Side-chain swaps in a minibinder against a pyridoxamine 5'-phosphate oxidase family protein

The target, a pyridoxamine 5'-phosphate oxidase family protein from Pseudomonadota: MTEINADIESIIKQAILSFVATVNPDGTPNLSPKASLTVRNGALYFADIASPGTIRNLRRNPAVEINVVDIFQRRGYRFRGRALILPPGNDEYLMIADWVRATNGVEYPVNHVAKIETTSITALLSPAHVYAHPLRSQDEIRSTYYHKYGVTPIRRGE

The starting binder, 84 residues long: SDDDKYGRLRATVTDDDTGKEYTVEVRVEKNNKKSLILGLILFAQEASEFTDEYEVLEAAVEAAASDEMKDYYSDDDIRDVIFN

Here is the predicted structure of the unmutated complex.
């Protein structure tokens, strides 16, 4: 699957952080968390502020993998593809940089913007979704893990 | 009542599209750092429906630093969870 649908967008937002994997010169993995993973017109982007190793890796080898996971839903997505580091002044760069500054302040630094050309999207499922007896709804799984972790959301407007 | 069992992460966030304010609240088990960490994540999830990543983090810091939370967690515990 390579199409980004509403569930994928929801999980990206609910995960809060994404984890961007790149390849170091010696072939070992590099992993960098990003709070700026976003979807525009069906494409994935992230802004880079202070991850020079990630950008350097992607310029040499554009292979990238990105995970997002919702701890309470016990599920997420893996995005595999190739990253393109957008030049400053590019229309897509400006779109993402303007969004980051609108949310964080006009002086917030955006050093790079990466566009992800996704080649596959794979669902990540906890064993809780696969091996439960009986199979549980998403609401039941959330309630289980709210209870396990000692947290309770308060309904808004009620 | 639930007040005896739980601390509260609470802050006001502003909807980016409408300018309307919402109170986001998550209850967290007392004296349990795992619950605090995961409560901050849940708070961020609930707040993210109204605002974006940076304002969500700012709201989470405000909620964690509230007088209510300080009764259950030291400033060092809260700082450790937020910044590490």
């Amino acid at each position: 699957m390579t199409e980004i649908n509403a569930d994928i967008e929801s999980i990206i937002k609910q995960a809060i952080l994404s984890f961007v994997a790149t390849v170091n010169p010696d072939g070992t993995p590099n992993l960098s968390p990003k709070a700026s993973l976003t979807v525009r017109n069906g494409a994935l982007y992230f802004a880079d502020i202070a991850s020079p190793g990630t950008i350097r890796n992607l310029r040499r080898n554009p292979a990238v993998e990105i995970n997002v996971v919702d701890i309470f839903q016990r599920r997420g997505y893996r995005f595999r593809g190739r990253a393109l580091i957008l030049p400053p002044g590019n229309d897509e760069y400006l779109m993402i940089a303007d969004w980051v500054r609108a949310t964080n302040g006009v002086e917030y630094p955006v050093n790079h913007v990466a566009k992800i050309e996704t080649t596959s999207i794979t669902a990540l499922l906890s064993p809780a979704h696969v091996y439960a007896h009986p199979l549980r709804s998403q609401d039941e799984i959330r309630s289980t893990y709210y209870h396990k972790y000692g947290v309770t959301p308060i309904r808004r407007g009620e | 009542s639930d007040d005896d069992k739980y601390g509260r992460l609470r802050a006001t966030v502003t909807d980016d599209d409408t300018g309307k304010e919402y109170t986001v609240e998550v209850r967290v088990e007392k004296n349990n750092k795992k619950s605090l960490i995961l409560g901050l994540i849940l708070f961020a999830q609930e707040a993210s429906e109204f605002t974006d990543e940076y304002e969500v983090l700012e709201a989470a810091v405000e909620a964690a630093a509230s007088d209510e939370m300080k009764d259950y967690y030291s400033d060092d515990d809260i700082r450790d969870v937020i910044f590490n």

At the site, binder strand 2 paired with the backbone of target Gly150, Thr152 and Ile154. Binder helix 1 covered a largely hydrophobic surface including target Ile16, Ile71, Phe72 and Tyr149, while helix 2 reached target Ala35 and Asn104. All structures and outcomes here came from computation, not experiment.

Each variant was made from the running best, initially the starting binder. Residues belong to the binder unless marked as the target's.

1. The Thr51Trp variant was predicted to engage the target about as strongly as the running best did. Both threonine and tryptophan only grazed target Lys13 from this loop position, so the large ring apparently found little to cover. The swap was not kept.

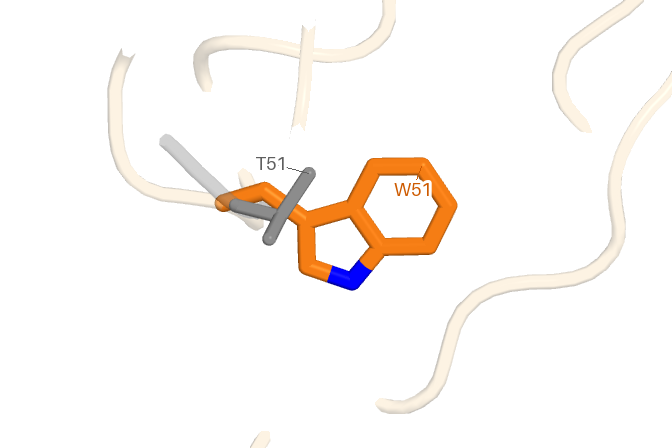
Thr51Trp, with the old side chain gray and the new one orange; target residues, otherwise blue, are too distant to be drawn. Only one of the repeated predictions is pictured each time, with dashes for its possible hydrogen bonds; the text goes by what most predictions agree on, which may be fewer bonds.

2. Predicted affinity following Lys34Gln and Asp80Phe turned out much higher. In helix 1, Gln34 rested against target Tyr149 as lysine had. In helix 3, Asp80 had lacked a stable partner, whereas Phe80 met target Leu17. Ser35 and Asp52 also gained hydrogen bonds to target Gly150 and Trp99, respectively. Covering a leucine with an aromatic ring plausibly helped, although neither swap was tested alone. Both entered the running best.

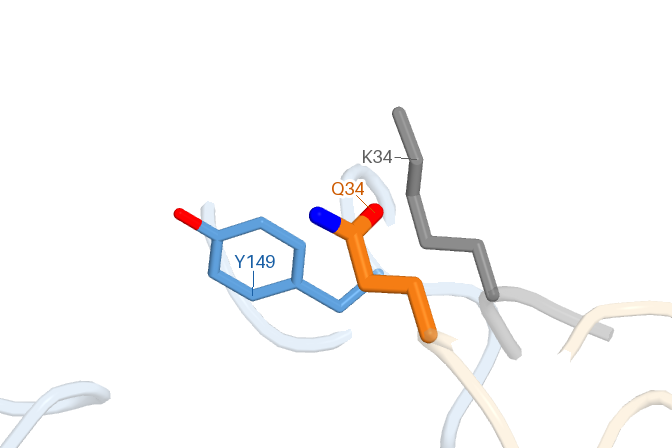
Lys34Gln beside target Tyr149.

3. Tyr54Thr with Leu57Val was expected to leave the complex essentially as strong as before. In helix 2, Tyr54 had spread across target Ser36, Trp99, Val100, Thr103 and Asn104, of which threonine retained only Thr103. Val57 also reached that residue, and Phe83 met target Asn104 and Tyr108, perhaps offsetting the missing ring. Neither swap was kept.

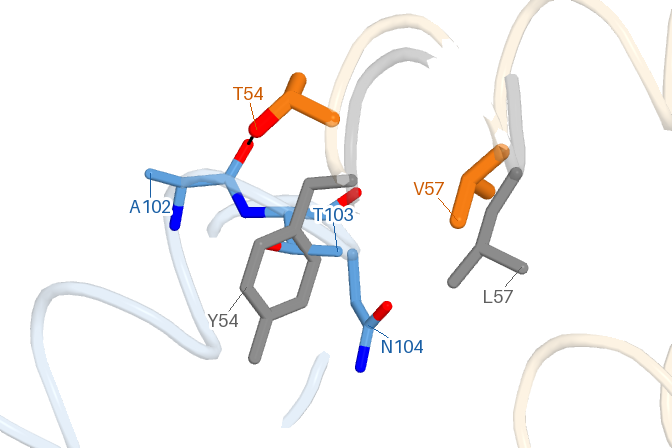
Tyr54Thr and Leu57Val near target Ala102, Thr103 and Asn104, with the old binder laid onto the new pose.

4. For the variant with Phe83Trp and Asn84Trp, the modelled interface bound far worse. In the terminal loop, Trp83 touched target Tyr108. Trp84 gave up asparagine's contacts with target Lys34 and Ile49 for target Leu17, Pro33 and a backbone hydrogen bond to Ala35. Meanwhile, Ile41 lost target Ile16 and Leu17, so the bulky pair may have disturbed neighbouring packing. Both were discarded.

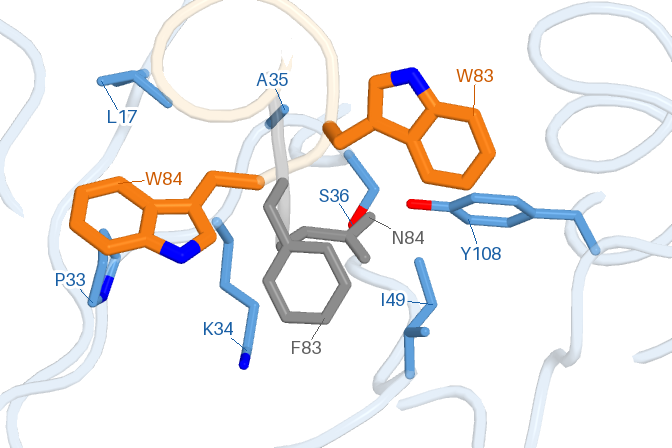
Phe83Trp and Asn84Trp among target Leu17, Pro33, Lys34, Ala35, Ile49 and Tyr108.

5. The Gln45Asn variant was predicted to engage the target far less strongly than the running best did. From helix 1, Gln45 had hydrogen-bonded to both target Asp70 and the backbone of target Gln14. Asparagine kept only the bond to the backbone. It carries the same amide on a chain one carbon shorter, which suggests that reach mattered here. Gln45 stayed.

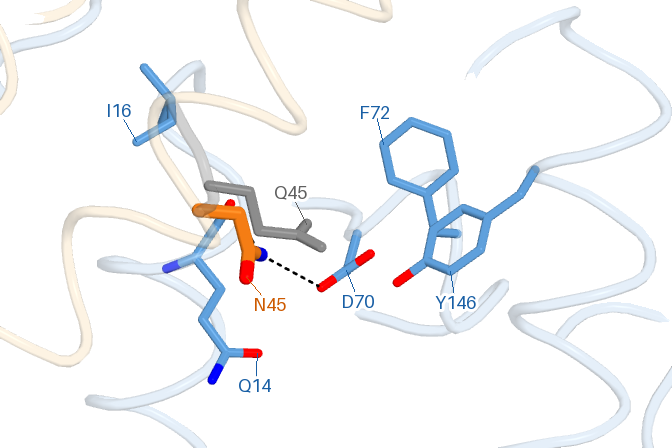
Gln45Asn with target Gln14, Ile16, Asp70, Phe72 and Tyr146.

6. Computed affinity following Val28Ala and Val81Gln came out lower. In strand 2, either residue at position 28 only brushed target Gly150 and Val151. In helix 3, Gln81 lost valine's faint contact with target Leu17 and Ala35. Such marginal contacts explain little, though the valines may have supported the binder's own fold. Both valines were retained.

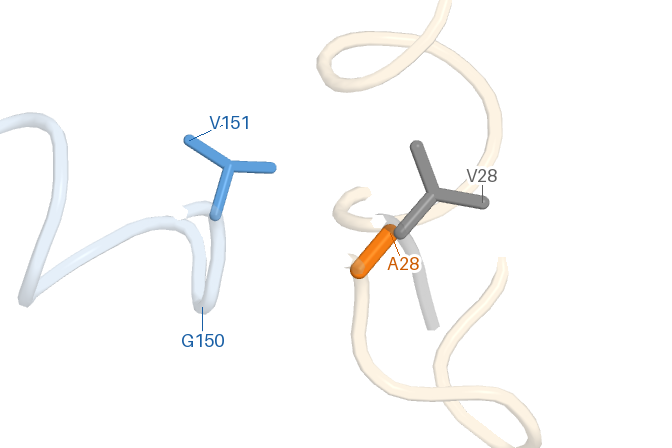
Val28Ala near target Gly150 and Val151.

7. Glu29Thr with Asn84Trp was expected to weaken the complex. Thr29 preserved strand 2's backbone pairing with target Gly150 and added a hydrogen bond to it, but lost glutamate's packing there. Trp84 again left target Lys34 and Ile49 for Leu17, Pro33 and Ala35, and Ile41 again lost target Ile16 and Leu17. The added bonds apparently did not make up for the lost packing, and the pair was dropped.

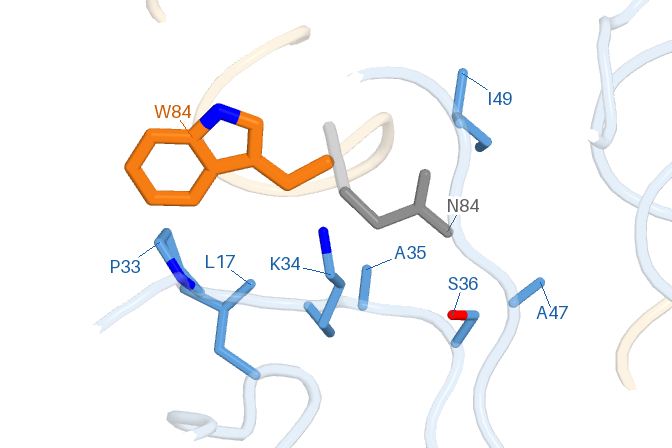
Asn84Trp among target Leu17, Pro33, Lys34, Ala35 and Ile49.

8. For the variant with Leu38Ala and Ala60Leu, the modelled interface bound about the same. In helix 1, Ala38 kept target Tyr149 but touched target Phe72 in place of Ile71. Position 60, in helix 2, made no lasting contact with the target before or after. The running best was unchanged.

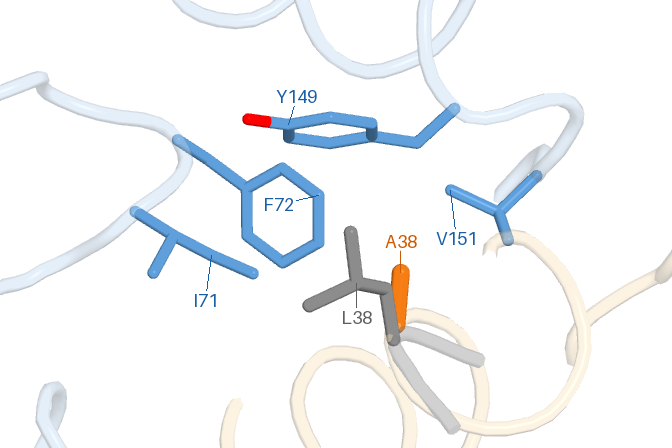
Leu38Ala with target Ile71, Phe72, Tyr149 and Val151.

9. The variant with Glu25Val and Gln34Val was predicted to engage the target much less strongly than the running best did. Val25 maintained strand 2's pairing with target Ile154 but could not replace glutamate's salt bridge to target Arg156. Val34 scarcely reached target Tyr149, and valine is also generally less suited to a helix. Either swap could have been costly, and neither was kept.

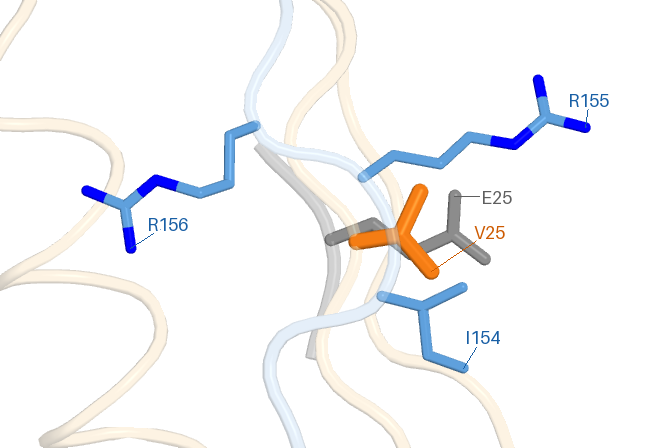
Glu25Val beside target Ile154, Arg155 and Arg156.

10. Predicted affinity following Gln45Asp and Asn84Thr turned out far lower. The variant could not be placed reliably on the target, so its contacts were unknown. Aspartate is shorter than glutamine, cannot donate its side-chain hydrogen bonds and might repel target Asp70. Thr84 may also have contributed, and both swaps were discarded.

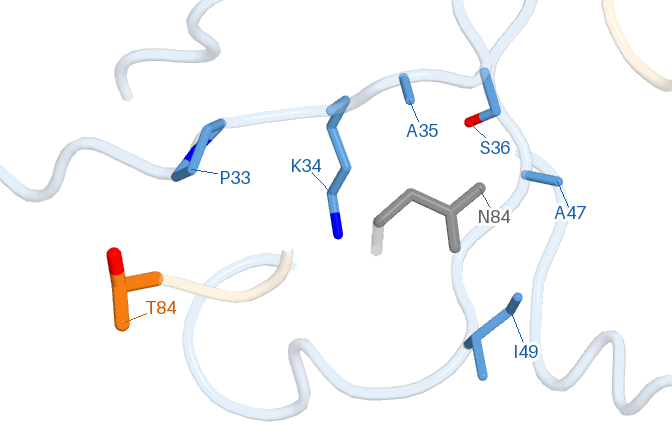
Asn84Thr near target Pro33, Lys34, Ala35 and Ile49, with the variant laid onto the earlier design's pose.

11. Ser48Gln with Asn84Trp was expected to leave the complex's strength roughly unchanged. In helix 1, Gln48 still touched and hydrogen-bonded to target Lys13 but lacked serine's bond to target Gln14. Trp84 bonded to the backbone of target Pro33 and Ala35. Tryptophan at the terminus thus seemed tolerable in this pairing, although no variant carrying it had improved. Neither swap was carried forward.

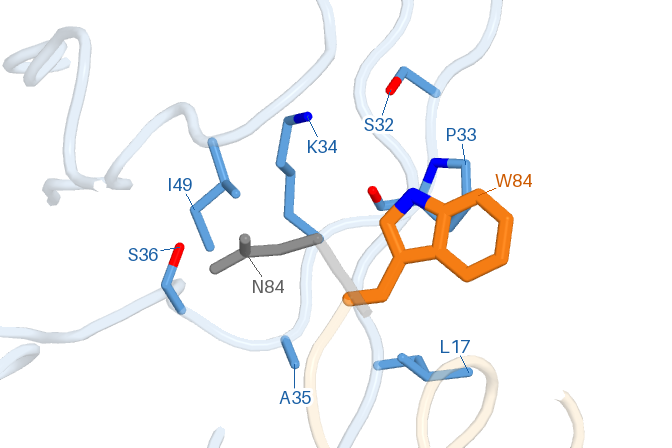
Asn84Trp with target Leu17, Ser32, Pro33, Lys34, Ala35, Ser36 and Ile49.

12. For the Leu38Ala variant, the modelled interface bound worse. Alanine again exchanged target Ile71 for Phe72 while keeping target Tyr149, and probably filled this hydrophobic patch less well than leucine. The same swap had been neutral alongside Ala60Leu, which suggests that Leu60 had compensated, perhaps through packing within the binder. Leu38 stayed.

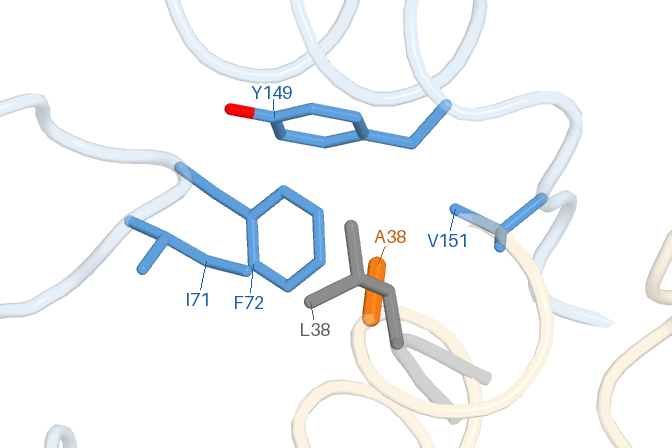
Leu38Ala among target Ile71, Phe72, Tyr149 and Val151.

13. The variant with Tyr54Lys and Ile82Leu was predicted to engage the target more strongly than the running best did. Lys54 lay against target Ala102 and Thr103, a smaller footprint than tyrosine's, while position 82 in helix 3 still only skimmed target Ala35. The benefit may have been indirect: Leu57 met target Thr103, Phe83 met target Asn104, and Asn84 paired with the backbone of target Ala35. Asp52 lost its bond to target Trp99, as it had in both neutral and weaker variants, so that bond was a poor guide to outcome. Both swaps joined the running best, their separate effects unresolved.

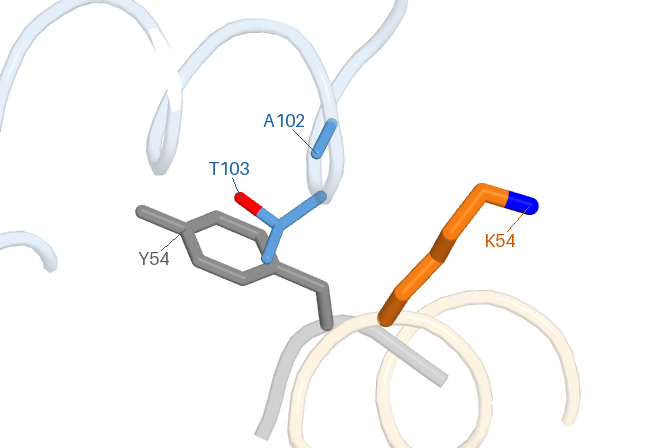
Tyr54Lys near target Ala102 and Thr103, with the old binder laid onto the new pose.

14. Computed affinity following Leu57Lys came out higher. Lysine preserved leucine's packing against target Thr103 and added a hydrogen bond to target Asn104. A long carbon chain ending in a donor probably suited this polar patch by doing both jobs. Farther away, Lys20 formed a salt bridge with target Glu158, Tyr22 leaned on the same residue, and Asn84 bonded to the backbone of target Lys34. This variant became the running best.

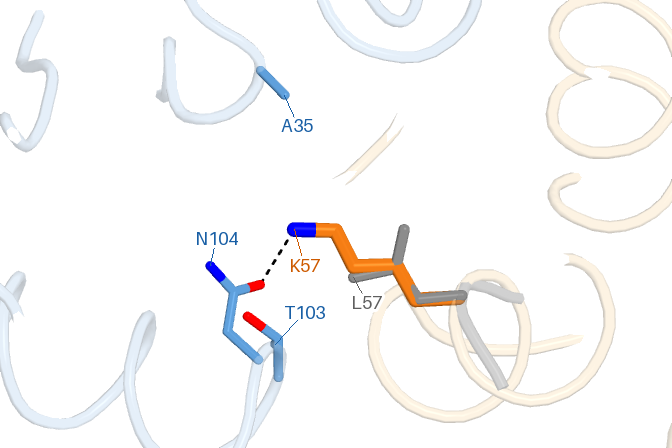
Leu57Lys with target Ala35, Thr103 and Asn104.

15. Glu49Lys with Lys54Arg was expected to leave the complex about as stable as before. Arg54 covered target Ala102 and Thr103 as lysine had. In helix 1, Glu49 had lacked a regular partner, and Lys49 brought a positive charge near the like charge of target Arg155. Neither this nor the loss of the contacts with target Glu158 produced a clear net penalty. The swaps were not kept.

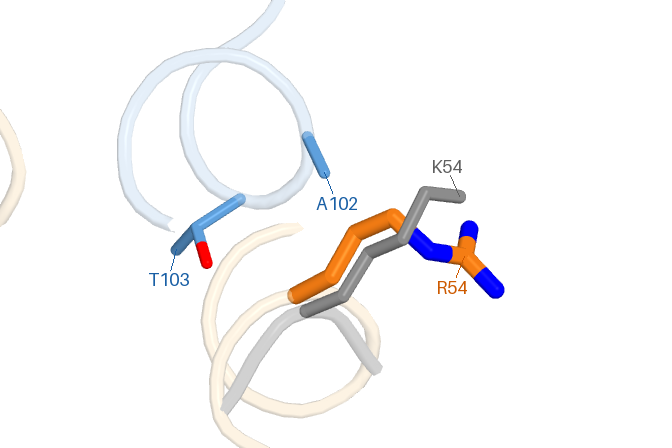
Lys54Arg beside target Ala102 and Thr103.

16. For the Leu82Tyr variant, the modelled interface bound much as before. Leucine had lightly touched target Ala35 and Asn104, whereas tyrosine settled against target Ile16. The salt bridges to target Arg156 and Glu158 disappeared, possibly cancelling any gain from that hydrophobic contact. Leu82 stayed.

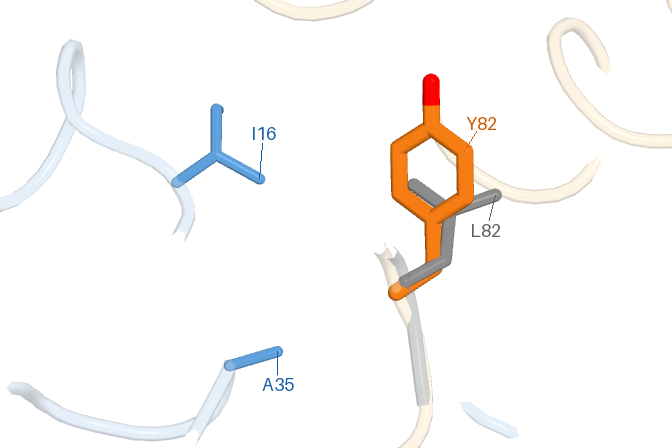
Leu82Tyr near target Ile16 and Ala35.

The best design overall was variant 14, which carried Lys34Gln, Tyr54Lys, Leu57Lys, Asp80Phe and Ile82Leu and was predicted to bind far better than the start.

Its sequence: SDDDKYGRLRATVTDDDTGKEYTVEVRVEKNNKQSLILGLILFAQEASEFTDEKEVKEAAVEAAASDEMKDYYSDDDIRFVLFN

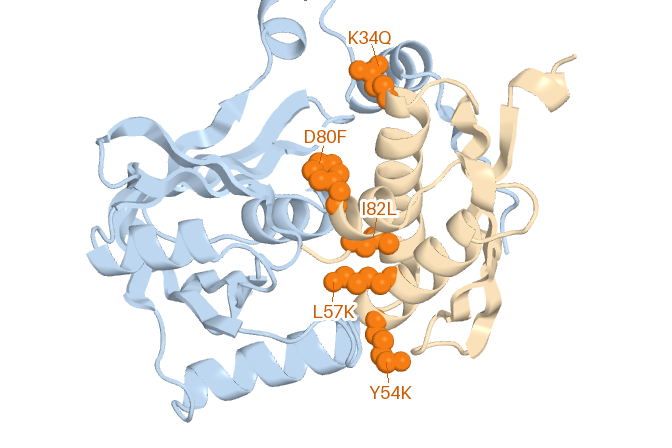
The final complex, with the target pale blue, the binder pale orange and side chains that differ from the start as orange spheres.

Against this target, the predictions favored a binder that paired Glu25, Arg27 and Glu29 with the target backbone from Gly150 to Ile154, with the acid at position 25 facing target Arg156. On helix 1, they favored a full-sized hydrophobic residue such as Leu38 against target Ile71 and Tyr149, and glutamine at position 45, long enough to link target Gln14 and Asp70. Ile41 and Leu42 added hydrophobic packing, though neither was varied.

Around target Thr103 and Asn104, the predictions favored lysine at position 57, which could both pack and donate a hydrogen bond. Position 54 appeared more permissive. Phe80 against target Leu17 and Pro33 belonged to the largest predicted gain, shared with Gln34 against target Tyr149.

The predictions argued against shortening position 45 or shrinking position 38 alone. From paired swaps, they also disfavored valines at positions 25 and 34, replacing Val28 and Val81 with alanine and glutamine, and tryptophan at position 84 alongside Trp83 or Thr29. Extra bulk at positions 51 and 82 brought no predicted benefit.